Mutational analysis of a minibinder against Streptomyces adenylyl-sulfate kinase

The target was adenylyl-sulfate kinase from Streptomyces.

Target sequence: MRENEPHRTGPVLIVIGGLPATGKSTVGRAVARRLGGSCLGIGTTRQSLYAFAEHGGDTDTLRHAVTHGLGYSVAYALVEDLLSQGQCVFAECVNSRKATRDAWAALARRTEARFHEVELLCPDPTEHDYWRTAGRALAEP

Starting minibinder: MRYIFKIYGEDAEEMLFEILKVFAEAGDKVKILSVSYKKDDYDDPYYEIVIEDNGWFEEEANQ

This is the structural model for those sequences.
């Protein structure tokens, strides 16, 4: 890259998808540090909402909402707010369903953000059983 | 343990370069095994990075 080339302006959304414990947050945080952006994990919003449910006493209703996507809904709103301010945002999540991939893409379009999709795979044979039984409902491309 | 990164989207080369720099800064904890330009089953182009992780992911997860 030339030293005096104009710096690209405008918001950037990078979505790093992959199964839990595959290092996606590690990569996301490292890239965010280099680019001056923020890394947000859907696991964090889910865990925060779940912790609130345990403290607040109406755990069944909120737990049901979290298992049906409330953590993503919260994350989408936060990310849109940051992108609307011109920020660079790295979102890390499982992102296995077409609905979530479409939602990220639509969010990038609404905020006129540059959009990068990174898929992280671990082809370890011991994870084959996990993909076969627990997480097999991967979304369409 | 080996990991595969598939990088899609507008200006994917820029993101590829930034991710490769991250791996370079990880030193001996990450070994880059290959970098390729490919197309998936839907003819969408992507860059593929294959790495061997030697403790970097675990170290970062403990922070």
């Amino acid at each position: 890259m030339r030293e005096n080339e104009p710096h690209r302006t405008g918001p950037v959304l990078i979505v790093i998808g992959g199964l839990p414990a595959t290092g996606k947050s590690t990569v996301g945080r490292a890239v965010a540090r280099r680019l001056g952006g923020s890394c947000l994990g859907i696991g964090t919003t889910r865990q925060s909402l779940y912790a609130f449910a345990e403290h607040g006493g109406d755990t069944d209703t909120l737990r049901h909402a979290v298992t049906h996507g409330l953590g993503y809904s919260v994350a989408y709103a936060l990310v849109e707010d940051l992108l609307s301010q011109g920020q660079c945002v790295f979102a890390e999540c499982v992102n296995s369903r077409k609905a979530t991939r479409d939602a990220w893409a639509a969010l990038a379009r609404r905020t006129e953000a540059r959009f990068h999709e990174v898929e992280l795979l671990c082809p370890d044979p011991t994870e084959h059983d996990y993909w076969r039984t627990a997480g097999r409902a991967l979304a369409e491309p | 343990m080996r990991y595969i990164f598939k990088i899609y989207g507008e200006d994917a080369e820029e993101m590829l370069f930034e991710i490769l720099k991250v791996f370079a800064e990880a030193g001996d904890k990450v070994k880059i095994l290959s970098v390729s330009y490919k197309k998936d089953d839907y003819d969408d182009p992507y860059y593929e990075i294959v790495i061997e992780d030697n403790g970097w992911f675990e170290e970062e997860a403990n922070q």

All structures and binding outcomes described here were predicted by computer, not measured.

I4P, in the binder's first strand, was disfavored by the calculation relative to the starting design. Ile4 had formed a backbone hydrogen bond with target Leu121 and rested against Pro123, whereas the mutant could not be placed reliably. Proline lacks an amide hydrogen and probably disrupted the pairing between binder and target strands.

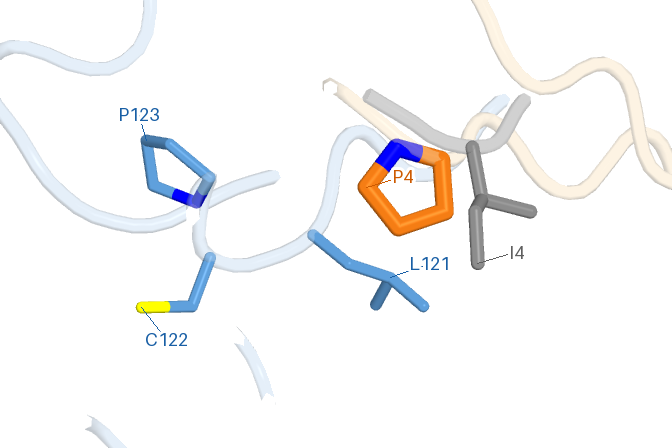
I4P is shown with the old side chain in gray, the new one in orange, and target Leu121, Cys122 and Pro123 in blue. The close-ups each come from a single predicted structure, whose polar contacts are dashed; some don't hold up in repeat predictions, and the text doesn't count them.

The calculation disfavored F5Y, in the same strand. Tyr5 kept the phenylalanine's contacts with target Val27 and Leu120 and added Val118, while binder Phe23 gained contact with target Val27. The cost of burying a hydroxyl among these nonpolar side chains may have outweighed the extra packing.

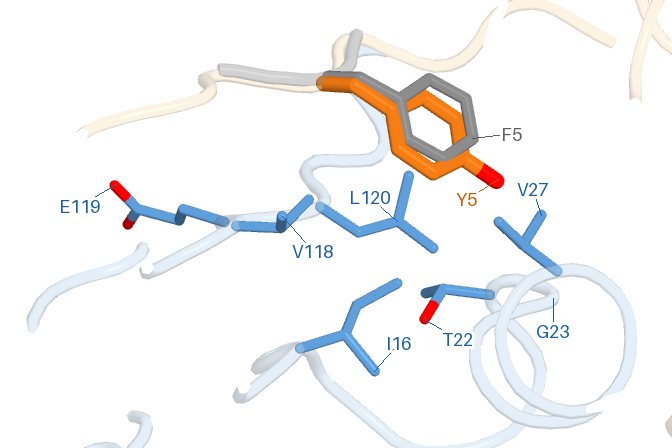
F5Y is shown with target Val27, Val118 and Leu120.

I7S + F23L, in the first strand and first helix, was disfavored. Ile7 had packed against target Val118, which serine only grazed, and Leu23 lost the phenylalanine's marginal contact with target Val27. The backbone hydrogen bond from binder Glu10 to target His116 also disappeared. Reduced nonpolar packing was a plausible cause, although neither mutation was tested alone.

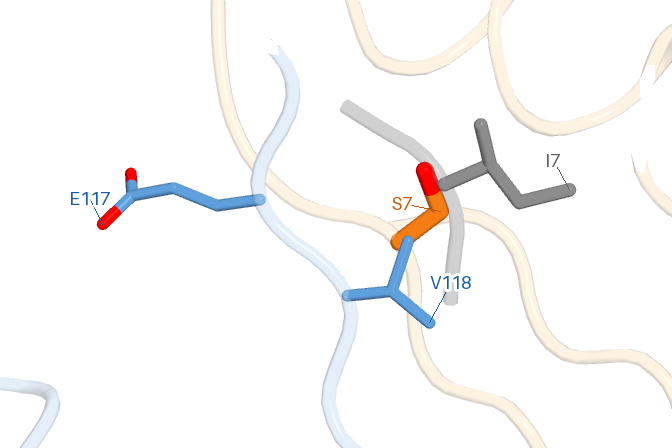
I7S is shown with target Glu117 and Val118.

E60D, in the second helix, was neither favored nor disfavored. The shorter acid stayed against target Thr26 and hydrogen-bonded to it, while a salt bridge to Arg29 replaced the backbone bond to Arg29 and the bridge to Arg33. These polar interactions appeared interchangeable.

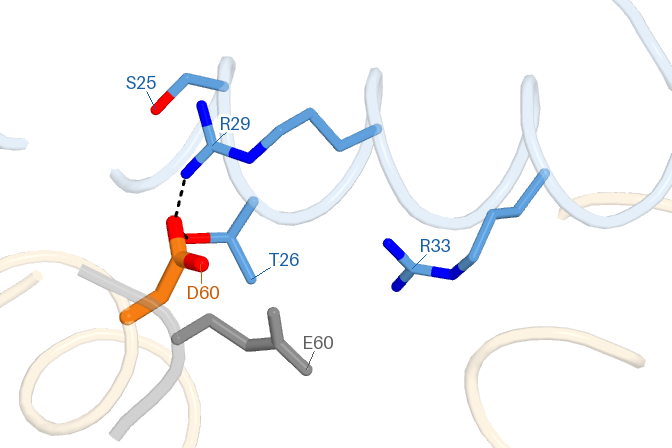
E60D is shown with target Thr26, Arg29 and Arg33.

The loop mutation Y42D left the prediction essentially unchanged. Neither residue engaged the target consistently, and a salt bridge between binder Asp11 and target Arg8 was lost without evident cost.

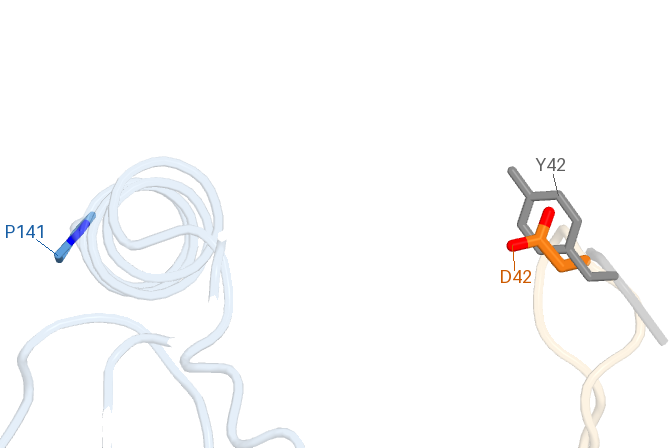
Y42D is shown with target Pro141.

M15L, in the first helix, was favored by the calculation and became the running best. Like methionine, leucine lay against target Ile14 and His116. Binder Tyr8 gained a backbone hydrogen bond to target His116 and packing against Glu117, while binder Glu10 and Asp11 lost their respective links to target His116 and Arg8. The branched, less flexible leucine may have seated the helix and neighboring strand better.

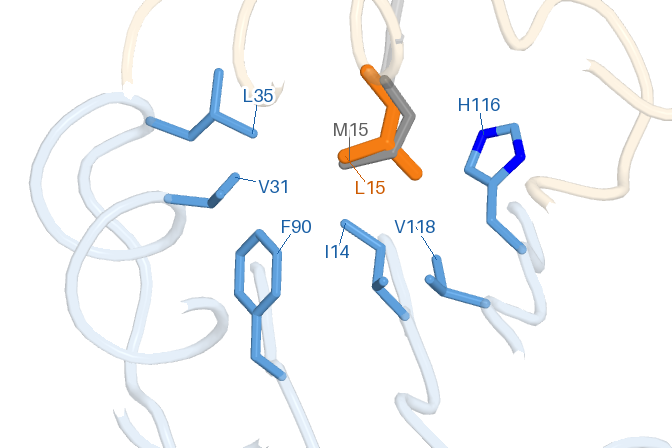
M15L is shown with target Ile14, Leu35, His116 and Val118.

On the M15L background, E18D made no appreciable difference. This first-helix position kept its contact with target Leu35 and switched its salt bridge from target Arg34 to Arg8, apparently an even trade.

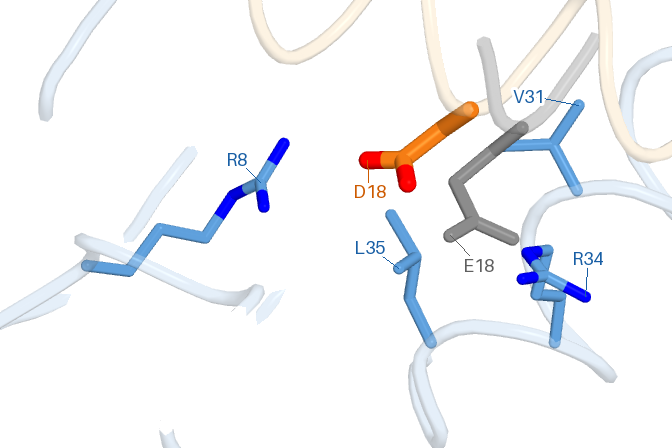
E18D is shown with target Arg8, Arg34 and Leu35.

The calculation was indifferent to R2M, in the first strand. Both side chains leaned on target Pro123, suggesting that this contact did not require a positive charge.

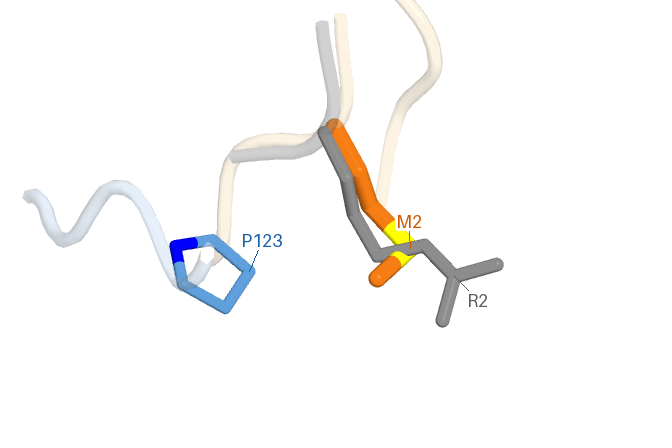
R2M is shown with target Pro123.

M1I + Y3L, also in the first strand, was neutral. Ile1 only brushed target Cys122 and Glu127, against which methionine had packed. Leu3 retained target Leu120 and Cys122 but lost the tyrosine's contact with Thr22. This end of the strand seemed to tolerate lighter packing.

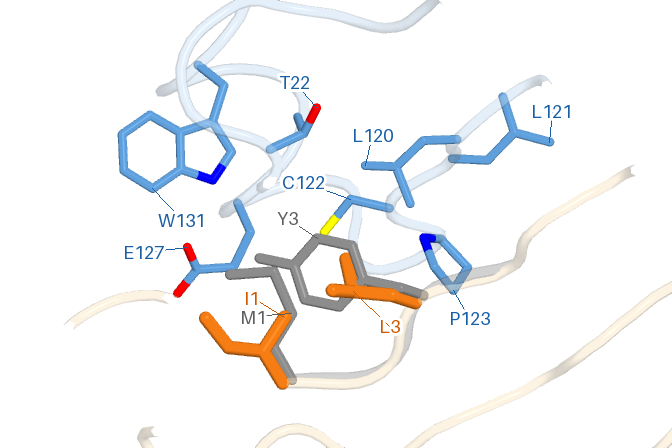
M1I + Y3L is shown with target Thr22, Leu120, Cys122 and Glu127.

Y3L + E60Y came out level with the running best. Of the target residues contacted by Tyr3, leucine here kept only Cys122, and Tyr60 made less contact with target Thr26 than glutamate had. The reduced contacts carried no evident penalty.

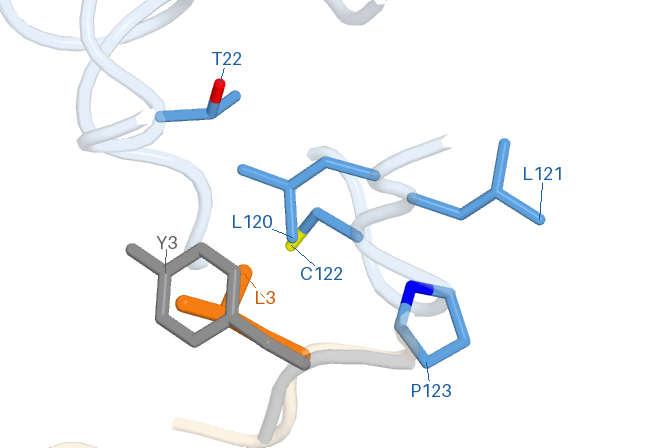
Y3L is shown with target Thr22, Leu120 and Cys122.

E14W + F57M, in the first and second helices, was favored and was carried forward with M15L. In the preceding running best, Glu14 had no persistent target contact. Trp14 packed among target Pro6, Val12, Ile14, Leu35 and His116 and hydrogen-bonded to His116. Met57 kept the phenylalanine's contacts with target Gly23, Thr26 and Val27 but lost Thr22. The indole, with its broad nonpolar face and hydrogen-bond donor, appeared well suited to this largely hydrophobic patch, but the gain could not be assigned to either mutation alone.

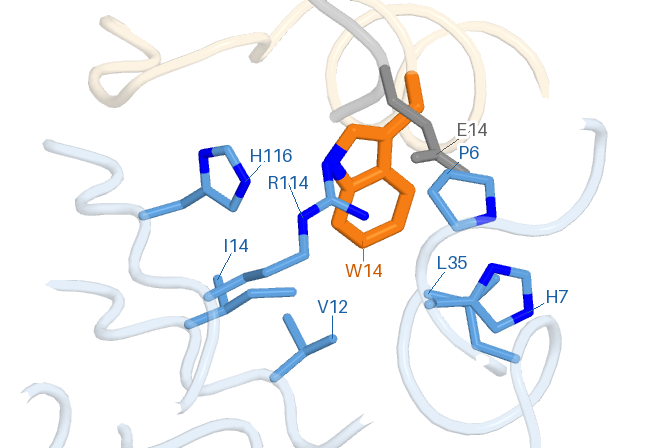
E14W is shown with target Pro6, Val12, Ile14, Leu35 and His116.

Against the new running best, R2K + E10K was neither favored nor disfavored. Binder position 2 remained at the fringe of target Leu121 to Pro123, as did loop position 10 at target His116, which may explain why the charge reversal was tolerated. Elsewhere, binder Met57 exchanged target Thr26 for Leu120, and binder Glu60 gained a salt bridge to target Arg29.

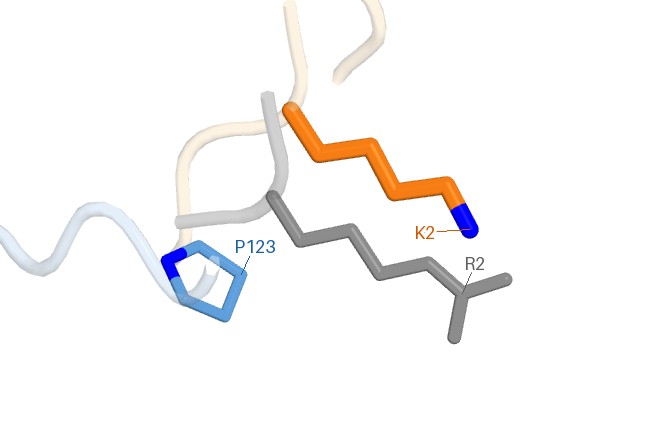
R2K is shown with target Pro123.

E10K + V22Y produced no clear change. Lys10 again stayed peripheral. In the first helix, Val22 had sat against target Ala30, Val31 and Arg34, whereas the larger tyrosine contacted Val27 and Ala30. Binder Leu15 reached target Phe90, and binder Glu18 and Lys21 both disengaged from target Arg34. Relief of the lysine's charge repulsion may have offset the loss of the glutamate's salt bridge.

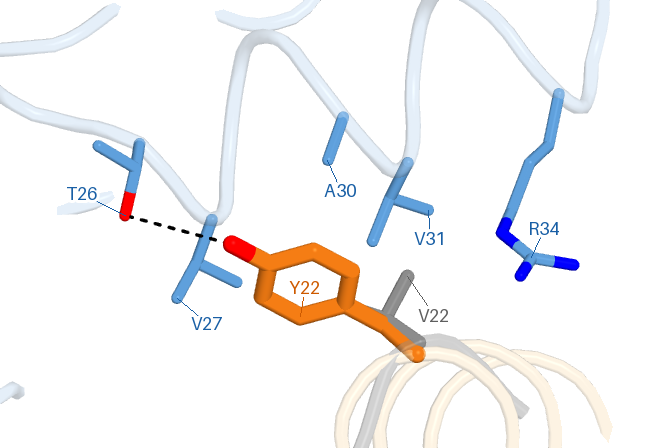
V22Y is shown with target Val27, Ala30, Val31 and Arg34.

R2K + V22Y was likewise neutral. Lys2 made only glancing contact, and Tyr22 again lay against target Val27 and Ala30. Binder Lys21 lost its packing against target Arg34, as did binder Trp56 against target Thr26 and Ala30. The ring thus seemed to rearrange local packing without net benefit.

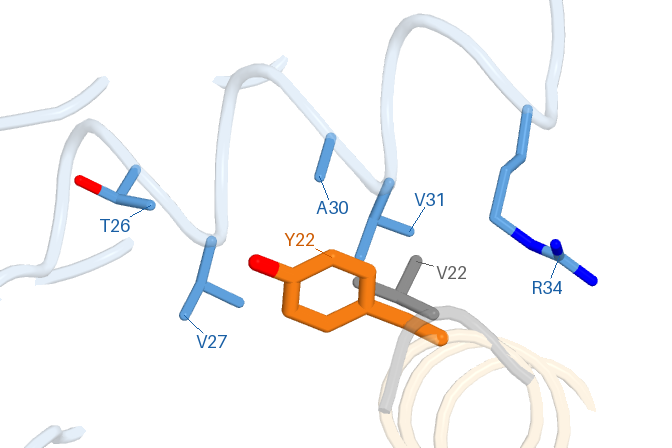
V22Y is shown with target Thr26, Val27, Ala30 and Arg34.

The calculation disfavored D11Y + I19L, in the loop and the first helix. Both original residues had been marginal contacts in the running best. Tyr11 now met target His7, Leu19 met target Val31, and binder Phe5 gained target Val118. However, binder Trp14 lost its hydrogen bond to target His116, and binder Val22 lost contact with target Arg34. These losses may have outweighed the gains, although the responsible mutation was not isolated.

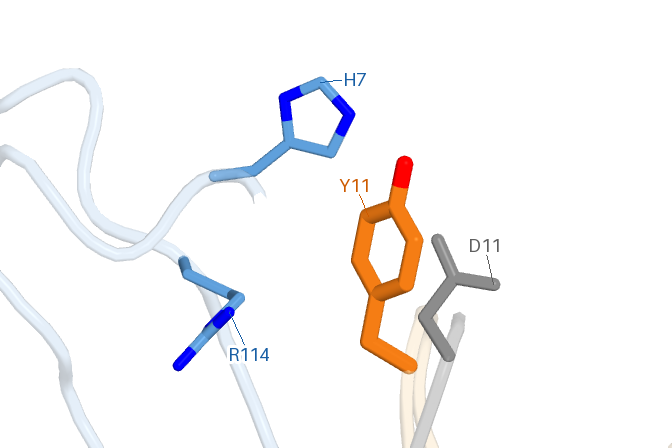
D11Y is shown with target His7 and Arg114.

V22A + A61K, in the first and second helices, left the prediction about where it was. Ala22 scarcely reached target Ala30, Val31 and Arg34, which valine had covered. Ala61 had skimmed target Thr26, whereas the longer lysine packed against target Ala21. Binder Met57 shifted from target Thr26 to Leu120, and binder Glu60 lost its salt bridge to target Arg33. The effects may have been small or may have canceled.

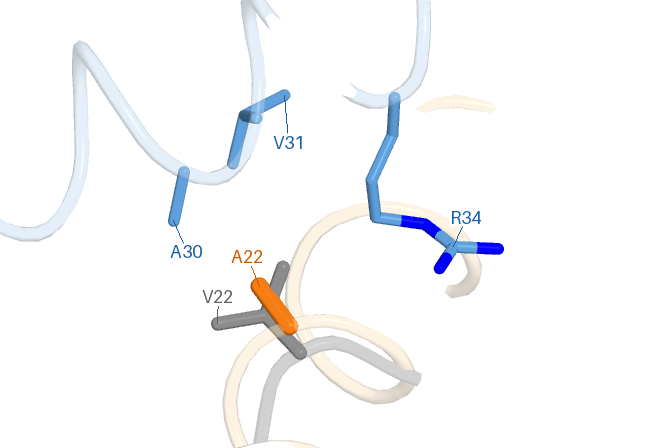
V22A is shown with target Ala30, Val31 and Arg34.

For R2N + E18D, the calculation showed no preference. Asn2 was as peripheral as arginine, and Asp18 kept contact with target Leu35 but lost the salt bridge to Arg34. As with E18D alone, that bridge appeared dispensable.

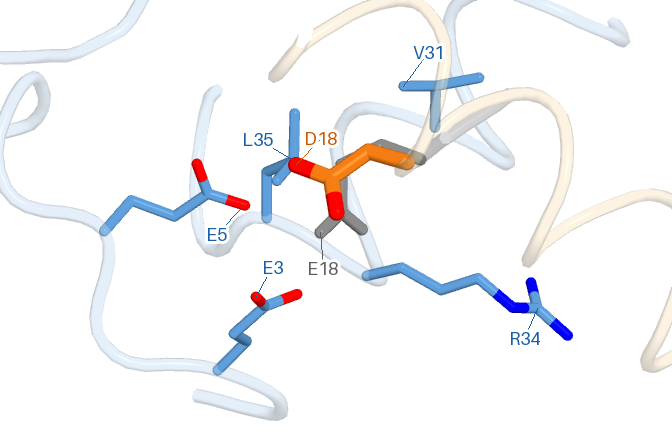
E18D is shown with target Val31, Arg34 and Leu35.

The best design overall carried E14W + M15L + F57M. It was strongly favored over the starting design, and its interface was predicted with confidence.

Final minibinder: MRYIFKIYGEDAEWLLFEILKVFAEAGDKVKILSVSYKKDDYDDPYYEIVIEDNGWMEEEANQ

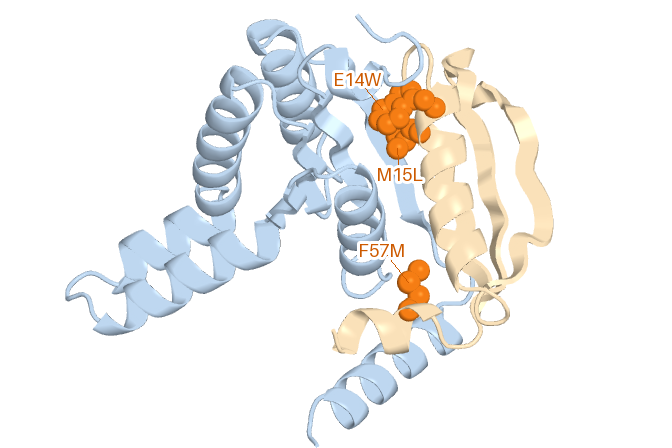
The final complex is shown with the target in pale blue, the binder in pale orange, and the side chains changed by E14W + M15L + F57M as orange spheres.

Overall, the predictions favored a binder that paired a strand with the target and covered the adjacent nonpolar surface. Binder Ile4, Lys6 and Tyr8 made backbone hydrogen bonds with target Leu121, Glu119 and Glu117, while hydrophobic binder Phe5 and Ile7 covered target Val27, Leu120 and Val118. Against the target patch around Ile14 and His116, leucine was preferred to methionine at binder position 15. A large, hydrogen-bonding tryptophan at position 14 was favored together with Met57, which joined binder Trp56 against target Thr26 and Val27.

Binder positions 1 to 3, 10, 18, 22, 42, 60 and 61 tolerated the substitutions tried, and individual salt bridges seemed to matter little. The predictions argued against proline in the paired strand, a hydroxyl on the ring at position 5, and the combinations I7S + F23L and D11Y + I19L, which respectively thinned nonpolar packing and removed the tryptophan's hydrogen bond. Added contacts alone did not ensure better predicted binding.